A binder at this site on the DUF695 domain-containing protein has to cover hydrophobic side chains carried mostly on loops, while also satisfying the backbone groups and charges scattered among them. Our candidate is a minibinder of 70 residues. All structures and outcomes here are computed, so take them as plausible predictions that no experiment has checked.

Target: MKTLLSLFIFILAMTGNNSCNIEGKGFKGHVFNKDHFVMISIRDQASRYTPTNDDIIKAEELLANNLEKINKPLINQGGDCPIIHKKLKKYIRQYVGFINKDGEKIIWINFIWKDKVDKNKLSQDIYTILDGCSYYWNIKVNLDKQELFDLNINGSA

Starting binder: MIKTLDPDASVEEKIEGLRVTLARTMARRGTPGGFNFIEELLNLLRGRATEPEHIAALDELLDILRRYRQ

Predicted complex (target, then binder):
């Protein structure tokens, strides 16, 4: 009886919302489950995976520690467009996990300026904004290599 | 003007949005990460495409992007 009830509760939790919100020190956002289709893939993708909370914390630590170095050119930043590494707390994140062909965990992170977020859309699909300068940007994190790559900061219209 | 790929947009509208964005990114000499992002979206649409016109348009855009980056 107890084992069946515990399994039932666990199954319901796993089959509930295909996504979850996460909040940690200096970041918050939405984690897409591997079975939730979103409009993004990676070049060397083997599969989707659902990032754990620890995966997200590690990715955010790597981001906080390393973004400024790779952001030295300040592409599409300045003036009315924020400098992204100075404003990390101003963005809501969307996280999508992948396993690449080498078996490495890749987290794609989408960054949307808090004031521009529609809460109803945050969990439905990724924000695919193709301009709007550094109010919208994305990056990949390789958790196994502990590196940031593919920084993309939107341009202006 | 904010450009988006609305999930509910037609495949034709999604292709046109990416065509415009690719052209603009090429005109600005965009970053490798910016081109990777566009290519990843094109590959996603290409993998889901079933109509010959869509396949042809997406293959053309992928070819343009890949030739530009060589």
């Amino acid at each position: 009886m107890k084992t069946l009830l515990s399994l039932f509760i666990f199954i319901l939790a796993m089959t509930g919302n295909n996504s979850c919100n996460i909040e940690g020190k200096g970041f918050k956002g939405h984690v897409f489950n591997k079975d939730h289709f979103v409009m993004i893939s990676i070049r060397d993708q083997a599969s989707r995976y659902t990032p754990t909370n620890d995966d997200i914390i590690k990715a955010e630590e790597l981001l906080a520690n390393n973004l400024e170095k790779i952001n030295k050119p300040l592409i599409n930043q300045g003036g009315d467009c924020p400098i992204i590494h100075k404003k990390l707390k101003k963005y809501i994140r969307q996280y999508v996990g992948f396993i690449n062909k080498d078996g490495e965990k890749i987290i794609w992170i989408n960054f949307i300026w808090k004031d521009k977020v529609d809460k109803n859309k945050l969990s439905q699909d990724i924000y695919t904004i193709l301009d709007g300068c550094s109010y919208y940007w994305n990056i990949k994190v390789n958790l196994d290599k502990q590196e940031l790559f593919d920084l993309n900061i939107n341009g202006s219209a | 003007m904010i450009k988006t790929l609305d999930p509910d947009a037609s495949v034709e509208e999604k292709i046109e949005g990416l065509r415009v964005t690719l052209a603009r990114t090429m005109a600005r000499r965009g970053t490798p990460g910016g081109f990777n992002f566009i290519e990843e979206l094109l590959n996603l649409l290409r993998g889901r495409a079933t109509e010959p016109e869509h396949i042809a348009a997406l293959d053309e855009l992928l070819d343009i992007l890949r030739r530009y980056r060589q």

The binder's N-terminal loop runs along target T128 to D131, its first helix passes over target L130, and its second helix lies against target F37 to R43. This design is our first running best.

## Step 1: T21→M

If T21→M is tested, it should come out far ahead of the running best. This first-helix position rests on target L130 with either side chain, and the longer, less polar methionine probably covers the leucine better. The binder's N-terminal loop also shifts: K3 gives up its hydrogen bonds to target L130 and D131, while T4 settles against L130. M21 is carried forward.

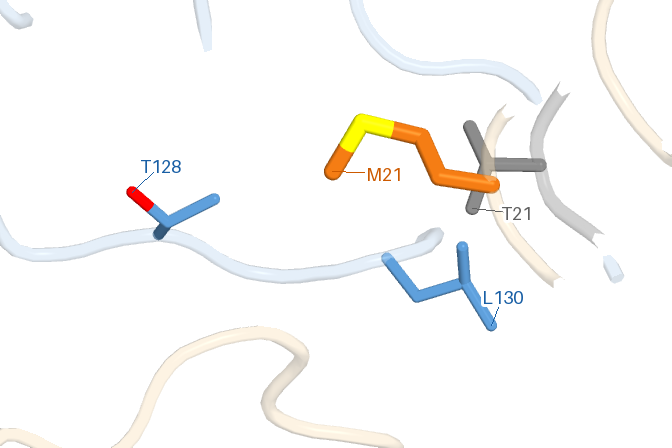
T21→M, with the old side chain in gray, the new one in orange, and target T128 and L130 in blue. The close-ups each come from a single predicted structure, whose polar contacts are dashed; the text goes by what most predictions agree on, which may be fewer bonds.

## Step 2: L44→A

L44→A on the binder leaves predicted binding flat against the running best. On the second helix, the leucine touches target F37, M39 and I40. Alanine loses the phenylalanine but keeps the others, and binder L18 picks up target M39, which may compensate. L44 stays.

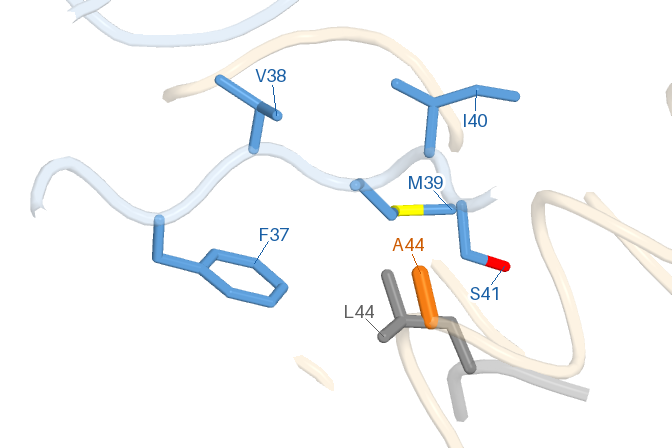
L44→A beside target F37, M39 and I40.

## Step 3: G34→Q

The binder bearing G34→Q is predicted to engage the target less tightly than the running best does. The glycine, early in the second helix, only grazes target L151 and N152. Glutamine adds a hydrogen bond to the backbone of target I153, while binder K3 loses contact with target I129. Perhaps fitting a side chain here costs more than the bond returns.

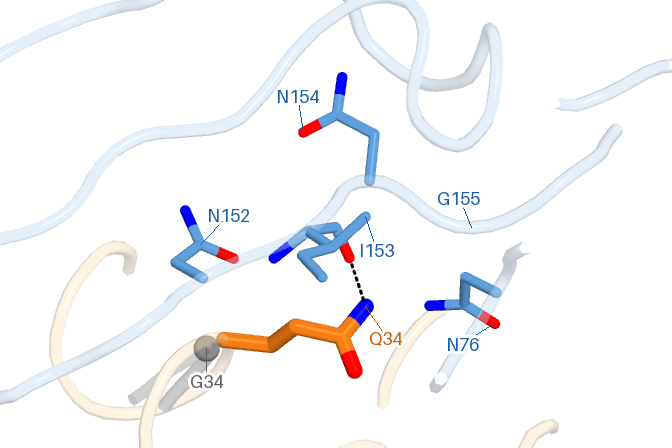
G34→Q near target N152, I153 and N154.

## Step 4: T31→I

With the running best as the baseline, T31→I sharply lowers predicted affinity. Threonine, in the loop between the first two helices, brushes target I75 and L151, and isoleucine sits more fully against I75. That looks favorable, so the contacts don't explain the loss.

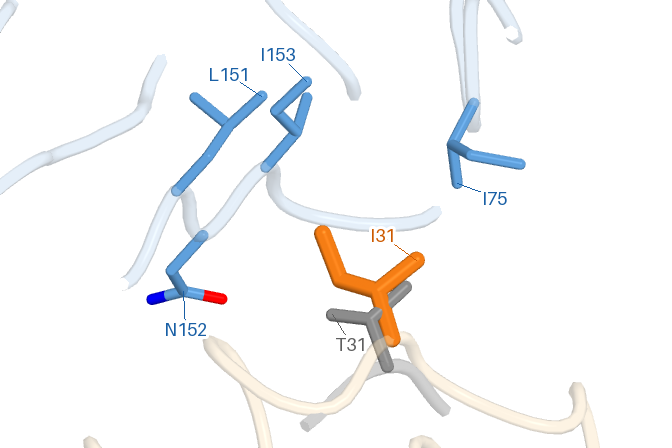
T31→I with target I75 and L151.

## Step 5: T4→R

The T4→R mutant looks like an improvement in the model. Threonine leans on target L130, whereas arginine stretches along target K121, Y127 and I129. Its neighbors K3 and L5 gain backbone hydrogen bonds with target L130 and T128, respectively. This closer pairing of the loops apparently outweighs both the like charge near K121 and the loss of binder D6's salt bridge to that lysine. R4 joins M21 in the running best.

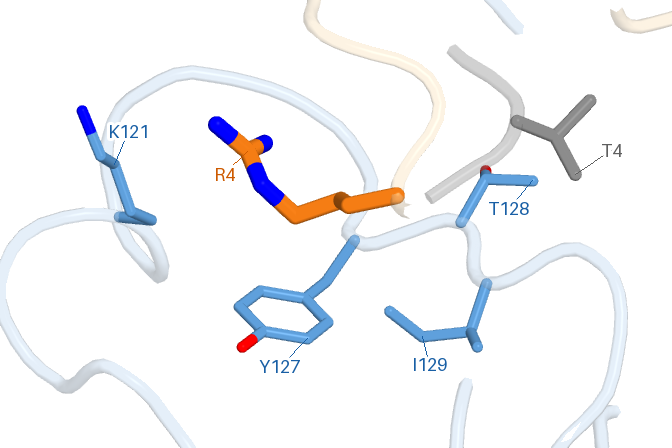
T4→R among target K121, Y127 and I129, with the old binder laid onto the new pose.

## Step 6: M1→E

Put to the test, M1→E should come out level with the running best. The terminal methionine hardly reaches target D131 and A157, and glutamate finds no lasting partner. Binder E39 gains a salt bridge to target R43 while binder I2 leaves target G132, with no evident net effect. M1 stays.

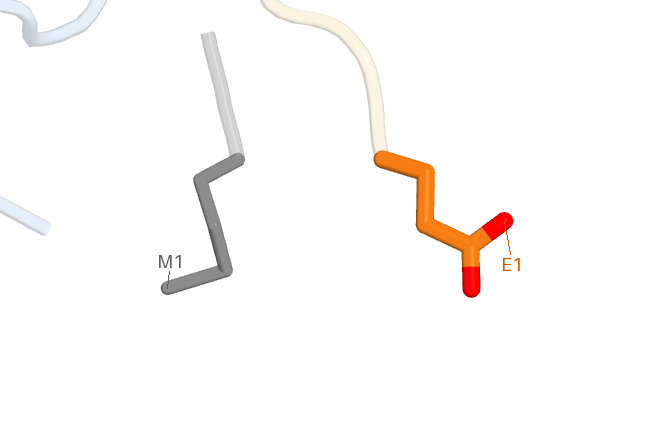
M1→E, with the old binder laid onto the new pose and no target residue close enough to draw.

## Step 7: L41→H

L41→H on the binder sends predicted binding far below the running best. From the second helix, leucine nestles against target M39 and I40. The histidine variant cannot be placed reliably on the target, so there are no new contacts to read. A polar ring is probably a poor match for this greasy patch.

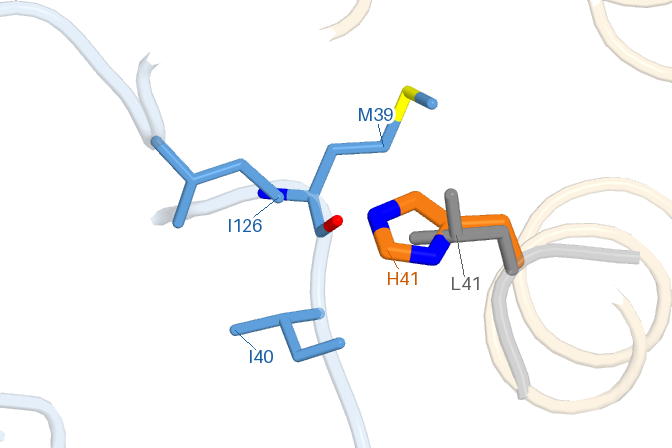
L41→H near target M39, I40 and I126, with the variant laid onto the earlier design's pose.

## Step 8: N36→Y

The binder bearing N36→Y is expected to hold the target much less tightly than the running best does. This second-helix asparagine hydrogen-bonds to target D150. Tyrosine lies against target R43 and D150 without making that bond, and a new salt bridge from binder E40 to R43 does not rescue it. A compact polar group seems to suit this charged spot better.

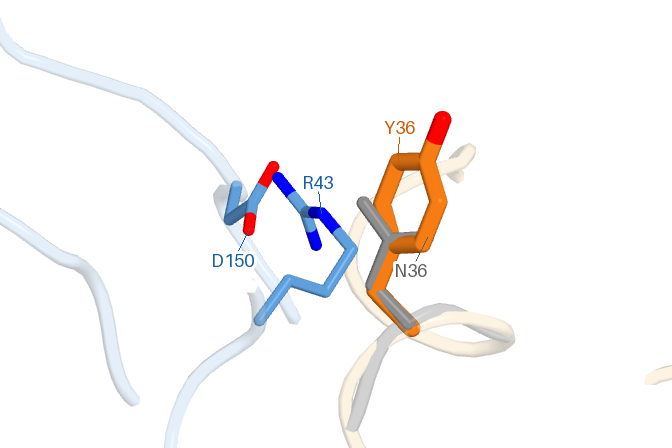
N36→Y with target R43 and D150.

## Step 9: R24→H

Relative to the running best, R24→H lowers computed affinity. Arginine reaches from the first helix to form a salt bridge with target D131. Histidine, shorter and mostly neutral, makes no stable contact with the target, so the missing ion pair is the likely cost.

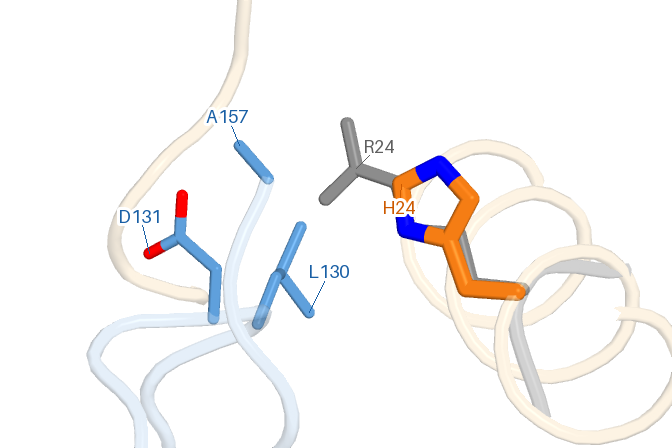
R24→H near target L130, D131 and A157.

## Step 10: E40→Q

Honestly, the modelled E40→Q mutant looks like a large step backward. This second-helix glutamate lies against target S41 and I42, makes a backbone hydrogen bond with S41, and pairs with target K140. With glutamine, no trustworthy binding geometry emerges. The two side chains are nearly the same size, which suggests that the charge matters, even with target D150 close by.

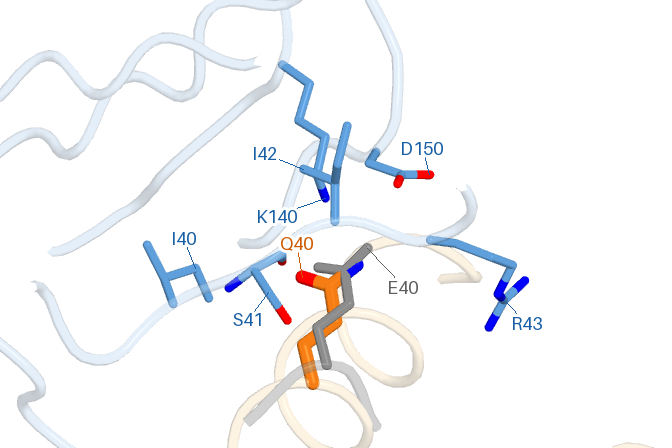
E40→Q among target S41, I42, K140 and D150.

## Step 11: R4→M

If R4→M is tested, it should fall far behind the running best. Arginine's contacts with target K121, Y127 and I129 disappear, and methionine merely skims target T128. Binder D6 regains its salt bridge with K121, but evidently that is not enough. Length and flexibility alone do not seem to reproduce what arginine does.

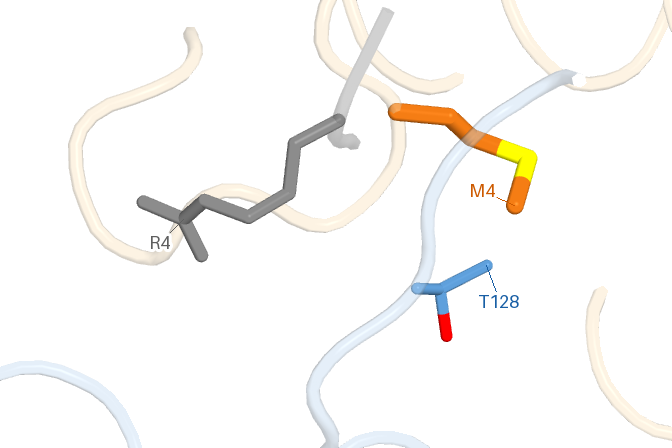
R4→M beside target T128, with the old binder laid onto the new pose.

## Step 12: A23→G

With A23→G on the binder, computed binding is flat against the running best. Neither residue has a steady target partner from this first-helix position. Glycine generally destabilizes a helix, but no penalty is apparent here. A23 stays.

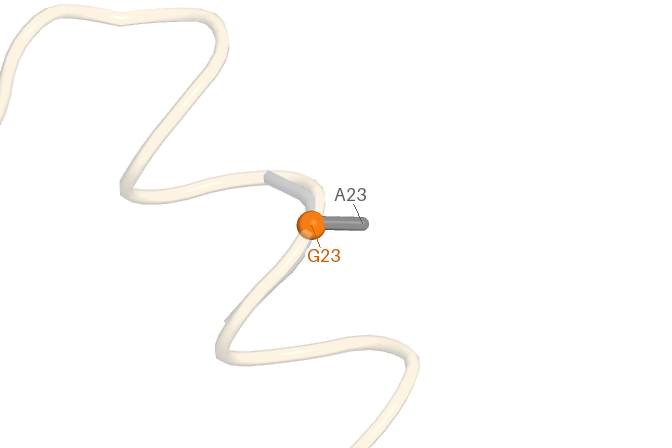
A23→G, with no target residue near enough to draw.

## Step 13: F37→N

The binder bearing F37→N is predicted to engage the target far less tightly than the running best does. The binder's phenylalanine projects from the second helix into a cluster of target I40, W108, T128, N138 and N152. The asparagine variant has no dependable docked position, presumably because a small amide cannot replace the ring's broad nonpolar surface.

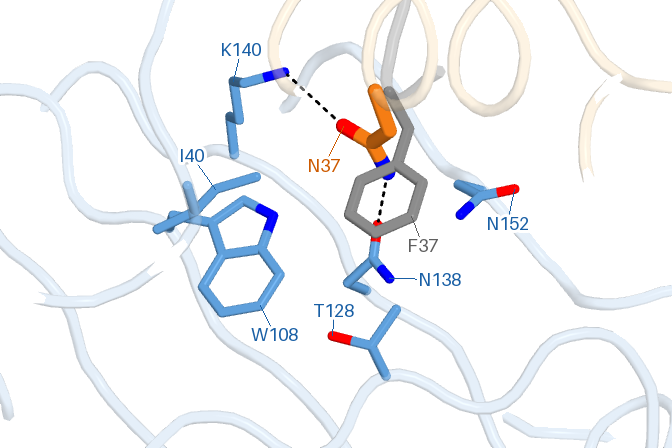
Binder F37→N among target I40, W108, T128, N138 and N152.

## Step 14: R4→L

Taking the running best as the baseline, R4→L reduces predicted affinity. Leucine contacts target T128 and L130 in place of K121, Y127 and I129. The loop appears to slip register: binder K3 and L5 lose their backbone hydrogen bonds, and binder I2 takes over the one to target L130. Like threonine and methionine, leucine misses the surface that arginine covers.

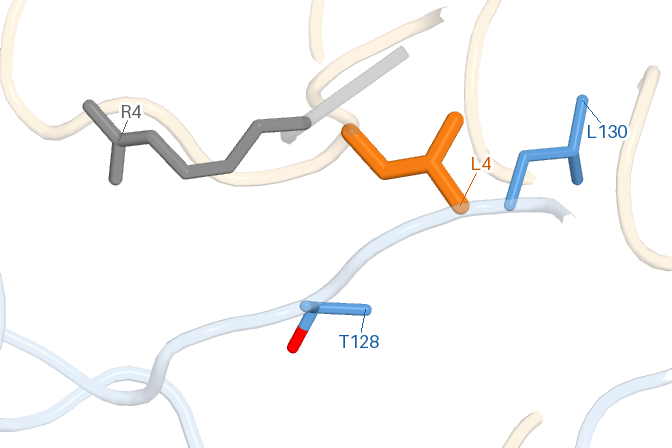
R4→L with target T128 and L130, the old binder laid onto the new pose.

## Step 15: G17→F

In the model, the G17→F mutant looks like an improvement. Glycine on the first helix scarcely reaches target L130, whereas phenylalanine covers both T128 and L130. Binder V20 and R24 also close in on that leucine, so the ring probably fills a gap and helps the helix shield it. F17 is carried forward with R4 and M21.

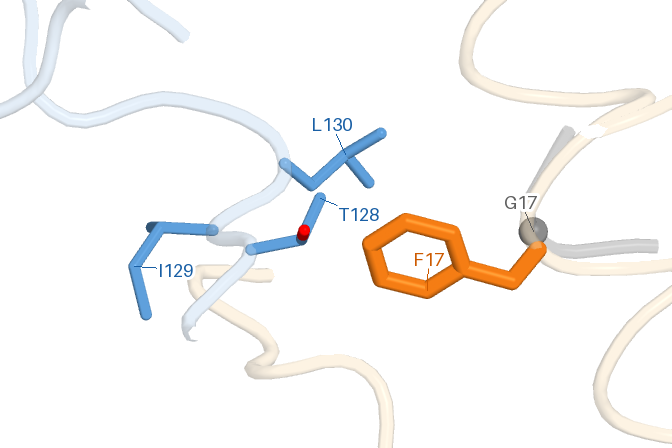
G17→F beside target T128, I129 and L130.

## Step 16: V20→S

If V20→S is tested, it should finish about even with the running best. Serine keeps valine's contact from the first helix to target L130, and binder R24 gains packing against target D131. With binder F17 and M21 already on the leucine, valine's extra nonpolar surface may matter little. V20 stays.

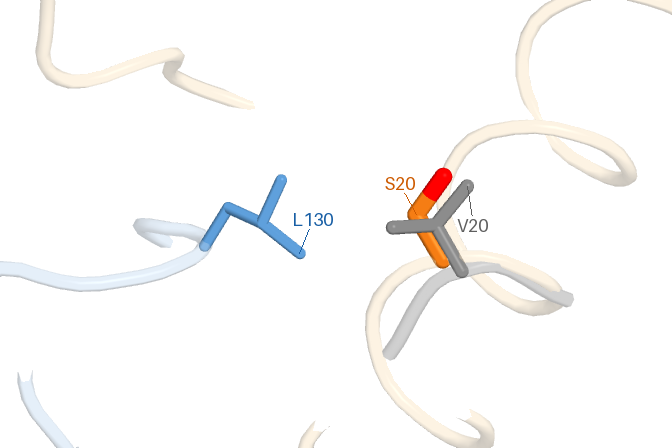
V20→S next to target L130.

## What this target wants

The best design overall carries T4→R/G17→F/T21→M. It is predicted to bind far better than the start, with a confidently modelled interface.

Final binder: MIKRLDPDASVEEKIEFLRVMLARTMARRGTPGGFNFIEELLNLLRGRATEPEHIAALDELLDILRRYRQ

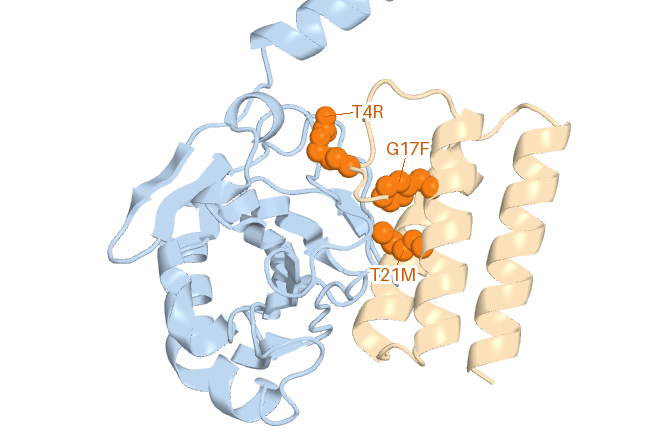
The final complex, with the target in pale blue, the binder in pale orange and the side chains of T4→R/G17→F/T21→M as orange spheres.

On the binder's second helix, the predictions favor an aromatic ring at 37 against target I40 and W108, an aliphatic side chain at 41 against target M39 and I40, a carboxylate at 40 for target K140, and a compact hydrogen-bonding group at 36 for target D150. On the first helix, they favor large nonpolar residues at 17 and 21 over target L130, with arginine at 24 reaching target D131. In the N-terminal loop, arginine is the best residue tried at 4, lying along target Y127 and I129 while its neighbors pair with the target's backbone.

Binder positions 1, 20, 23 and 44 each tolerate the one substitution tried. The predictions argue against polar replacements at 37 and 41, neutralizing 24 or 40, a bulky ring at 36, and swapping R4 for methionine or leucine. They also favor keeping T31 and G34, where larger residues add a contact yet lower the expected affinity.